User: The target is Lin0064 protein from Listeria, and its site poses a mixed problem. Strands offer isoleucines and aromatic rings that want to be covered by greasy side chains, while the loops around them carry charges and polar groups that resent being buried without a partner. I want to learn which side chains a nanobody should bring here.
Target sequence: MLNTVNGELKINDELIVHPEYQFDEFKNTKYYDGQDGIKIIYLEKIQKIDTYHYFVNLFFKEKQLYSVSLINCDQNISESNEIDRKTIHDKILSENGIQNNVSYNWGKIISEYDPRSNISSIDIFYNIR
Starting nanobody: QVQLVETGGGLVQAGGSLRLSCAASGNVGLILFMGWYRQAPGKQRELVAAILVGGFTDYADSVQGRFTISRDNAKNAVYLQMNSLTPEDTAVYFCNALVLSTDDGIEIEDYWGQGTQVTVSS

Predicted starting complex, target first:
């Protein structure tokens, strides 16, 4: 899934993101479709990362990737049961030896429930210069 | 499996306001995207406004600042507040939803409403 030593995330064979990843690199992928100036780019297909499936969002600021949001899609979870998705995310981090809310030299990883939008996600934040 | 019901269209004078509503019903899974497209006669269908599962919004340039999309998480519904309407906004407005399905693989299902007419007279 994520390489915690260097912050590299292989989303798929053609989309591998890392600290200081630039929008110009994204333009060279098949996922580029004229999104210049767009802050939030979602991938139109569910991504399989390791053994789990995610809806993936990429967050850019001034052409630099600053966050990736992963929303687990392996189970169909109703809105009243969104905490179940948070539990799945916490289990995934634990299986990978990743402690929630721990900082690395390249960024940090957070499993979080957002009550404003009623959604849980694994958020990978990259340090921005 | 999922049905989208639009309401709130109609006739309004230029400068007026309308509020469109769209509710998803049926066996609704996680809604990844919900929003509004419009189509005027002889033109291509275009995105008007949308809200993604993180609460993030996207607007067509032509409606930015005049239209506001919002979502009721509990009701699987979105609302489009349309202010400062002009005759250029006249179109059939369609609700669209992208819904996660896990019934037969893990896929995104694309649903459309029947459309509601908005007519703005000068």
């Amino acid at each position: 899934m994520l390489n915690t030593v260097n912050g590299e995330l292989k989303i798929n064979d053609e989309l591998i993101v890392h600290p200081e990843y630039q929008f110009d690199e994204f333009k060279n992928t098949k996922y580029y479709d004229g999104q210049d100036g767009i802050k939030i780019i979602y991938l139109e297909k569910i991504q399989k990362i390791d053994t789990y499936h995610y809806f993936v969002n990429l967050f850019f600021k001034e052409k630099q990737l600053y966050s990736v949001s992963l929303i687990n899609c392996d189970q169909n979870i109703s809105e009243s049961n969104e905490i179940d998705r948070k539990t799945i995310h916490d289990k995934i981090l634990s299986e990978n030896g990743i402690q929630n809310n721990v900082s690395y030299n390249w960024g940090k990883i957070i499993s979080e429930y957002d009550p404003r939008s009623n959604i849980s996600s694994i958020d990978i934040f990259y340090n921005i210069r | 499996q999922v049905q989208l019901v639009e309401t709130g269209g109609g006739l309004v004078q230029a400068g007026g306001s309308l509020r469109l509503s769209c509710a998803a019903s049926g066996n609704v899974g996680l809604i990844l995207f919900m929003g509004w497209y419009r189509q005027a006669p002889g033109k291509q269908r275009e995105l008007v406004a949308a809200i993604l599962v993180g609460g993030f919004t996207d607007y067509a340039d032509s409606v930015q600042g005049r239209f506001t999309i919002s979502r009721d998480n509990a009701k699987n519904a979105v609302y489009l507040q349309m202010n400062s309407l002009t005759p250029e906004d006249t179109a059939v407005y369609f609700c669209n939803a992208l819904v996660l399905s896990t019934d037969d693989g893990i896929e995104i299902e694309d649903y459309w409403g029947q459309g509601t007419q908005v007519t703005v007279s000068s």
Both chains are numbered sequentially from their first residue, not by an antibody scheme. How does the starting binder sit?

Advisor: The structures are modelled and the binding outcomes are computed, not measured, so any of them may be mistaken. In the model, binder CDR1 and CDR2 cover the target's strands: L30 meets I119, L32 meets F55, L52 meets Y42, V53 meets F55 and I119, and F56 meets I40 and F59. CDR3 lies over the loops, with L100 on I46 and C73, I106 on I46, H53 and D74, and I108 on K45 and I46.

User: Round one is D58N in CDR2. D58 sits near target strand residue I40 but makes no steady contact. What does exchanging its acid for an amide do?

Advisor: The substitution is predicted to bind more tightly, so N58 joins the parent. Its side chain now hydrogen-bonds to the backbone of I40 and rests against I38 and I40, and binder Y37 gains a hydrogen bond to Y42. A likely reason is that the neutral amide can sit beside these isoleucines without burying a charge.

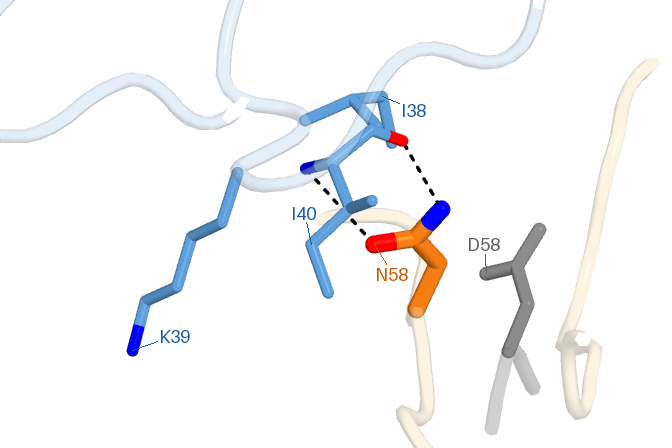
Close-up of D58N, with the old side chain in gray, the new one in orange and target residues I38, K39 and I40 in blue. In every panel, a dashed line is a polar contact in that particular model; the text goes by what most predictions agree on, which may be fewer bonds.

User: Next, I106Q in CDR3. I106 lies against target residues I46, H53, C73 and D74, a mixed greasy and polar patch. Does a polar side chain suit it?

Advisor: Predicted affinity is far lower, and the parent keeps I106. The model offers no trustworthy placement for Q106, so its new contacts can't be read. Probably the polar amide is a poor replacement for the isoleucine's hydrophobic surface.

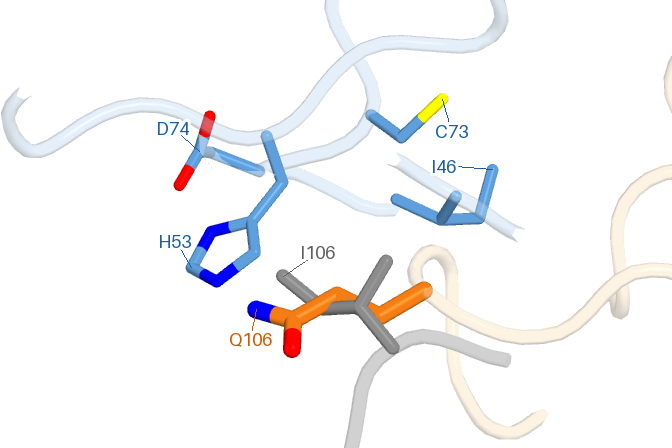
Close-up of I106Q beside target residues I46, H53, C73 and D74.

User: Now G54P, also in CDR2. G54 only grazes target residues S117 and I119. What happens when proline takes its place?

Advisor: This one is computed to be unfavorable, and G54 stays. Yet P54 seems to gain: its backbone hydrogen-bonds to S117 and its ring touches I119. Neighboring V53 also picks up a backbone hydrogen bond to N57 and contact with I71, while I106 loses D74. The contacts don't explain the weaker prediction.

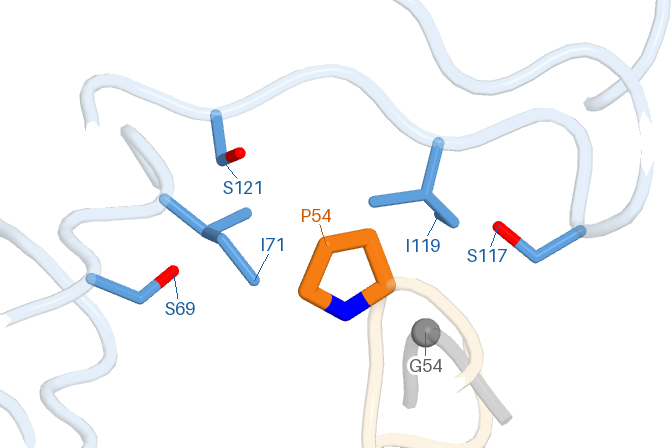
Close-up of G54P near target residues I71, S117 and I119.

User: The next round is I108N in CDR3. In the parent, I108 covers K45, I46 and F55 of the target. Can asparagine do the job?

Advisor: It is predicted to bind more weakly, so I108 remains. N108 does find a polar partner, its side chain hydrogen-bonding to the backbone of E44, and it still touches I46. But K45 and F55 are no longer covered, L30 loses I119, and I106 loses I46. The likely cost is hydrophobic contact that one hydrogen bond doesn't repay.

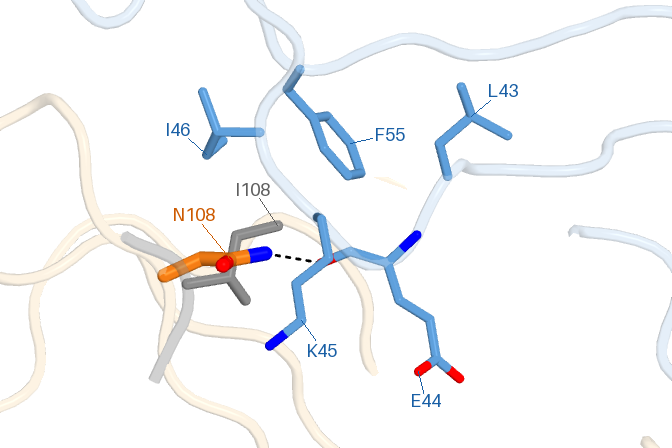
Close-up of I108N with target residues E44, K45, I46 and F55.

User: Then V53P in CDR2. V53 nestles against F55 and I119 on the target's strands. Proline is also nonpolar, so is it a fair exchange?

Advisor: Predicted affinity drops sharply, and the parent keeps V53. P53 holds on to I119 and reaches I71, but gives up F55. Elsewhere L100 loses I46 and I108 loses K45, while L52 gains I40, N73 gains a hydrogen bond to the backbone of R116, and T102 gains one to N76. The lost hydrophobic contacts may contribute, but with so many gains the size of the drop isn't explained.

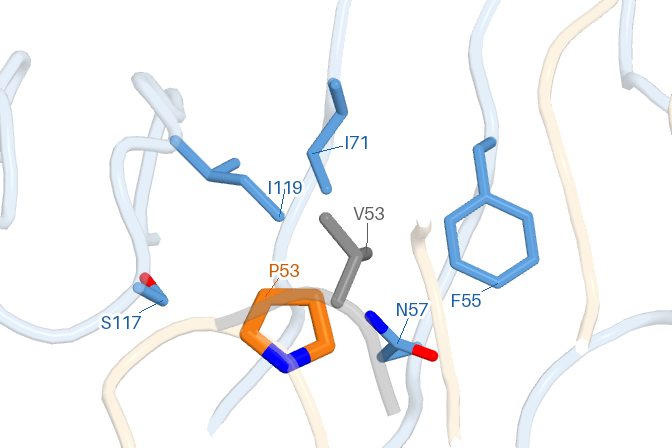
Close-up of V53P facing target residues F55, I71 and I119.

User: The following round is L98M, at the start of CDR3. L98 rests on the ring of target residue Y42. Does methionine change anything?

Advisor: Hardly: predicted affinity is about the same, and L98 is retained. M98 sits on Y42 just as leucine does. Both side chains are nonpolar and similar in size, which would fit a neutral result.

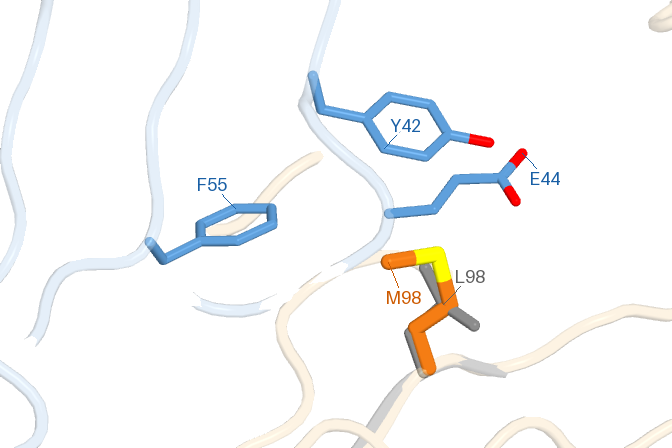
Close-up of L98M over target residue Y42, with E44 and F55 nearby.

User: Now three substitutions at once: F33L in CDR1, F56M in CDR2 and L100F in CDR3. F33 touches Y42, F56 covers I40 and F59, and L100 sits on I46 and C73. What does reshaping all this greasy surface do?

Advisor: The trio is computed to be strongly unfavorable, so none of it is carried forward. The model can't settle the new side chains at the site, leaving no contacts to compare. All three remain hydrophobic, so loss of greasy character isn't an obvious cause, and this round alone can't say which substitution does the harm.

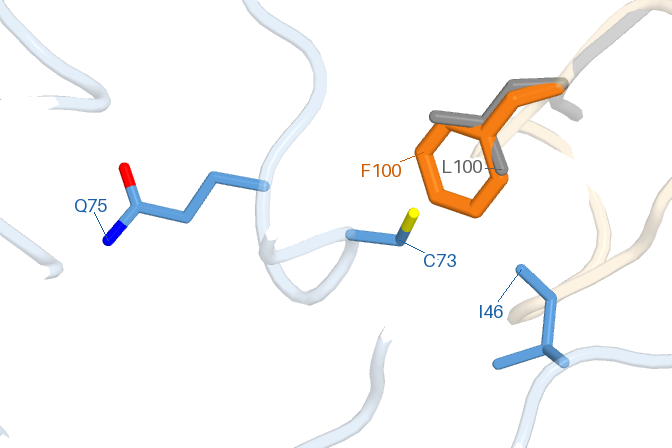
Close-up of L100F from the triple substitution, beside target residues I46, C73 and Q75.

User: Another triple: L52Q and N58V in CDR2, with I108Y in CDR3. L52 lies on Y42, N58 touches I38 and I40 while hydrogen-bonding to the backbone of I40, and I108 covers K45, I46 and F55.

Advisor: This set is predicted to bind much more weakly, and the parent is unchanged. No reliable arrangement emerges for the new residues. Valine's side chain can't make the hydrogen bond that N58 makes, which may matter, but the three effects can't be separated.

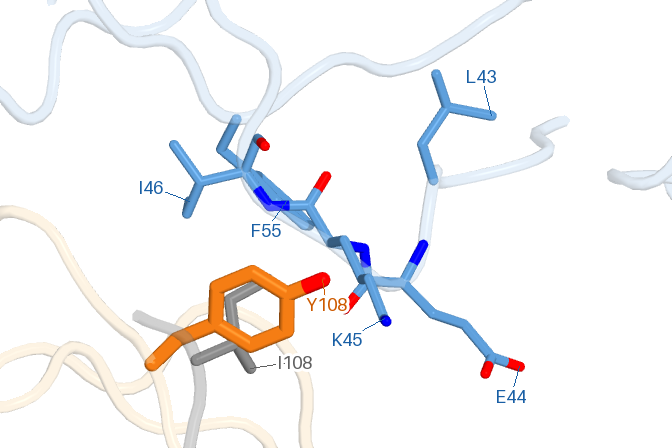
Close-up of I108Y, laid onto the earlier design's pose, with target residues E44, K45, I46 and F55.

User: The next set is F33H in CDR1 with L100F and T102R in CDR3. F33 touches Y42, L100 sits on I46 and C73, and T102 meets N76. What do the aromatic and charged newcomers do?

Advisor: Predicted affinity is far lower, and all three parent residues stay. The modelled complex is too uncertain to assign contacts to H33, F100 or R102. L100F now appears in two unfavorable sets, which is suggestive, but it had company both times.

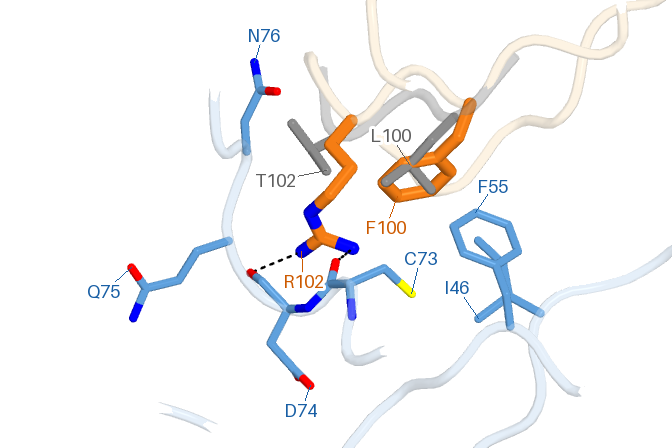
Close-up of L100F and T102R around target residues I46, C73, D74 and N76.

User: Back to a single substitution, N58W in CDR2. N58 has its hydrogen bond to the backbone of I40 and its contact with I38 and I40. Would a large aromatic ring cover those isoleucines better?

Advisor: Not according to the prediction: the substitution is computed to be strongly unfavorable, and N58 stays. W58 has no dependable position in the model, so there are no new contacts to describe. The likeliest problem is size, with the bulky ring finding too little room where asparagine fits.

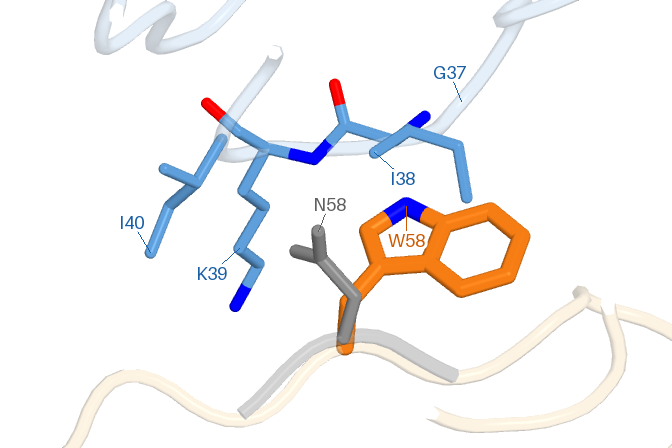
Close-up of N58W, laid onto the earlier design's pose, near target residues I38, K39 and I40.

User: Next come T57V in CDR2 with T102I and I108P in CDR3. T57 makes only slight contact with I40, T102 meets N76, and I108 covers K45, I46 and F55.

Advisor: Together they are predicted to bind much more weakly, so the parent stands. The model doesn't place V57, I102 or P108 with any certainty. Proline is smaller than isoleucine and may cover less of the greasy patch, but the round can't assign blame among the three.

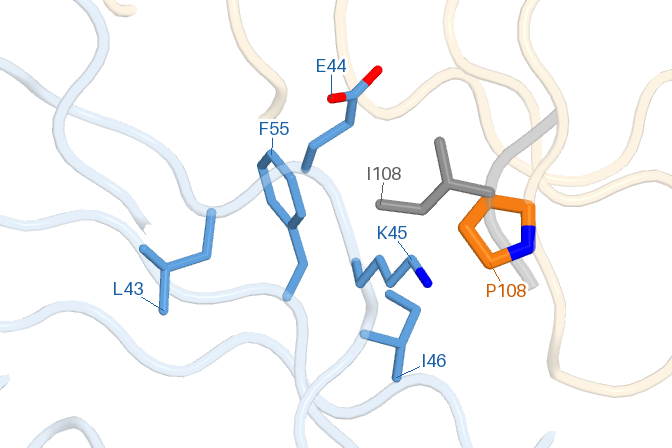
Close-up of I108P with target residues K45, I46 and F55.

User: Now L100F by itself. L100 still sits on target residues I46 and C73. What does the ring do without other changes?

Advisor: On its own it is predicted to bind much more weakly, and L100 is kept. F100 gets no dependable pose either. Since phenylalanine is just as greasy, its larger, flat ring is the probable difficulty. This substitution alone is enough for a large predicted loss, so it could account for the two earlier sets that included it, though their other members aren't cleared.

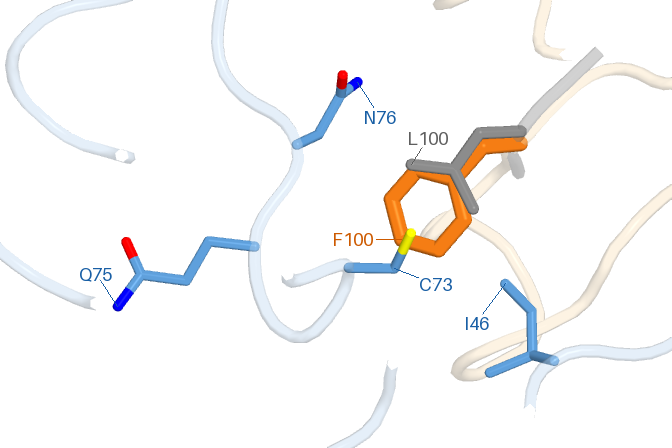
Close-up of L100F alone, beside target residues I46, C73 and N76.

User: The next one is L32R in CDR1. L32 lies against the ring of F55 in the target strand. Could arginine's long side chain work there?

Advisor: Predicted affinity falls steeply, and the parent keeps L32. The model finds no settled position for R32. A positive charge facing a hydrophobic ring, in place of leucine's greasy surface, is the plausible reason.

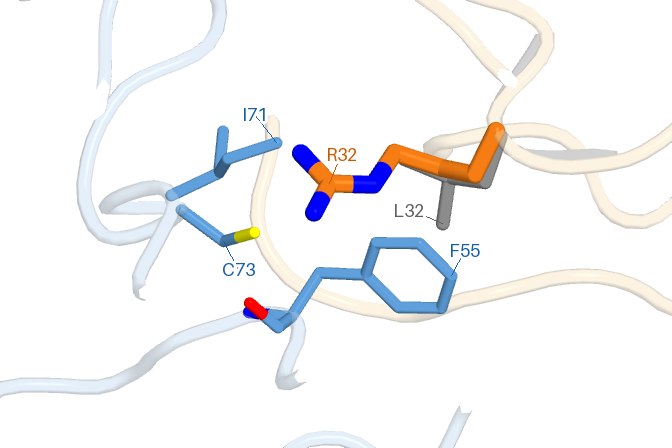
Close-up of L32R, laid onto the earlier design's pose, near target residues F55, I71 and C73.

User: Position 58 again, this time N58Q. The amide stays but its arm grows longer. N58 now hydrogen-bonds to the backbone of I40 and touches I38 and I40.

Advisor: The change is computed to be neutral, near enough, and N58 is retained. Q58 keeps the hydrogen bond to the backbone of I40 but not the contact with the isoleucine side chains. V53 gains I71, while Y37 loses its hydrogen bond to Y42 and I106 loses D74. Keeping the amide's hydrogen bond may be what preserves the prediction.

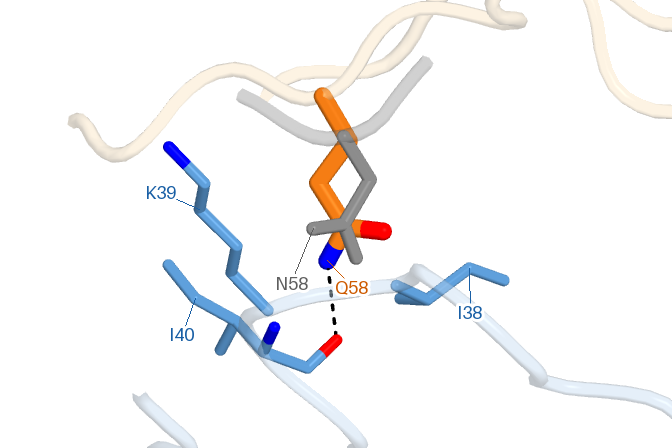
Close-up of N58Q beside target residues I38, K39 and I40.

User: Now F33V in CDR1. F33 touches target residue Y42, one ring against another. What if a small branched side chain replaces it?

Advisor: Predicted affinity is much higher, and V33 enters the parent alongside N58. V33 still touches Y42. I108 gains contact with E44, while Y37 loses its hydrogen bond to Y42. The smaller side chain may simply fit better here, but the contacts change too little to explain so large a gain.

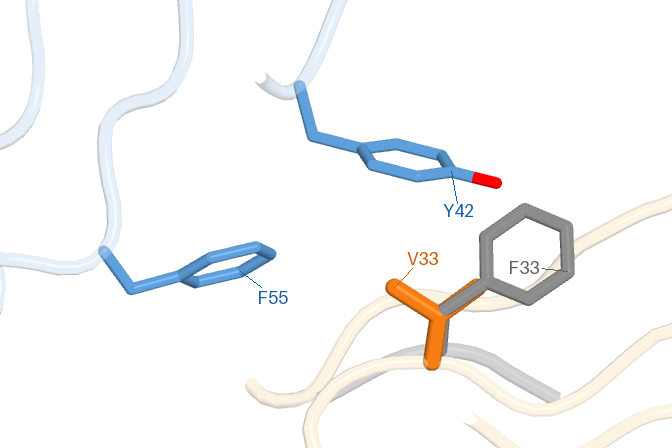
Close-up of F33V with target residues Y42 and F55.

User: The next round combines L30M in CDR1, F56Q in CDR2 and D110K in CDR3. In this parent, L30 only brushes R85, F56 covers I40 and F59, and D110 has no steady contact, though acidic E44 is close by.

Advisor: The set is predicted to bind more tightly, and all three join the parent. M30 now rests on R85, Q56 still covers I40 and F59, and K110 forms a salt bridge with E44. L47 gains I38, L52 gains N57, and L98 gains E44; I106 loses D74. Replacing an acid with a base near E44 is a likely help, but the three contributions aren't separated.

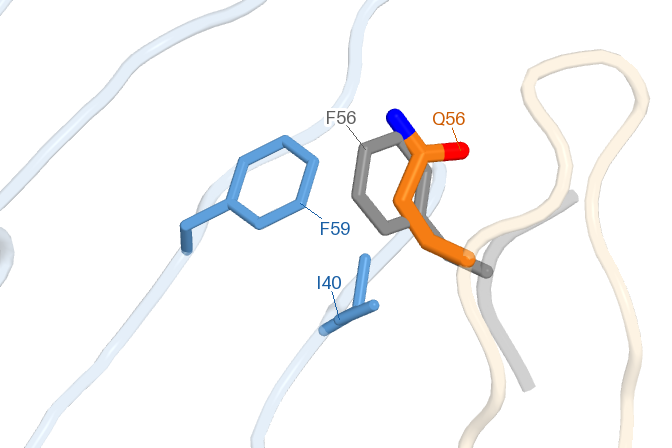
Close-up of F56Q over target residues I40 and F59.

User: Which design stands at the end?

Advisor: The last parent is the best overall, carrying L30M, F33V, F56Q, D58N and D110K. Its predicted affinity is far higher than the starting binder's, and its modelled interface is confident.
Final nanobody: QVQLVETGGGLVQAGGSLRLSCAASGNVGMILVMGWYRQAPGKQRELVAAILVGGQTNYADSVQGRFTISRDNAKNAVYLQMNSLTPEDTAVYFCNALVLSTDDGIEIEKYWGQGTQVTVSS

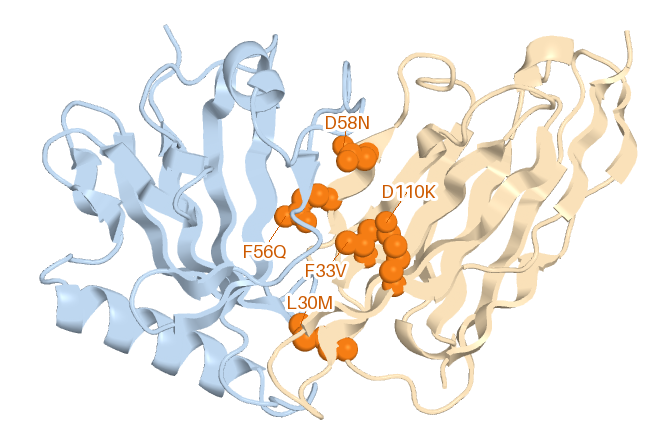
The whole final complex, with the target in pale blue, the binder in pale orange and the side chains that differ from the start as orange spheres.

User: So what does this target want from a binder?

Advisor: The predictions favor a fitted hydrophobic core with polar groups at chosen points. In CDR3, keep leucine at 100 for I46 and C73, since phenylalanine alone is costly. Keep isoleucine at 106 over I46, H53 and C73, where glutamine fares badly, and at 108 over K45, I46 and F55, where asparagine is weaker; tyrosine and proline there were tried only in unfavorable sets. Position 98, on Y42, accepts leucine or methionine.

In CDR1, L32 should stay greasy against F55, and arginine should be avoided. Position 33 favors valine over phenylalanine beside Y42; leucine and histidine remain unresolved, having been tried only alongside L100F.

In CDR2, position 58 wants a neutral amide that hydrogen-bonds to the backbone of I40. Asparagine and glutamine are predicted to be nearly equal, aspartate is weaker and tryptophan much worse. Avoid proline at 53 and 54.

Finally, methionine at 30, glutamine at 56 and lysine at 110 are favored as a group. Lysine's pairing with E44 makes the clearest chemical sense, but its separate value is untested.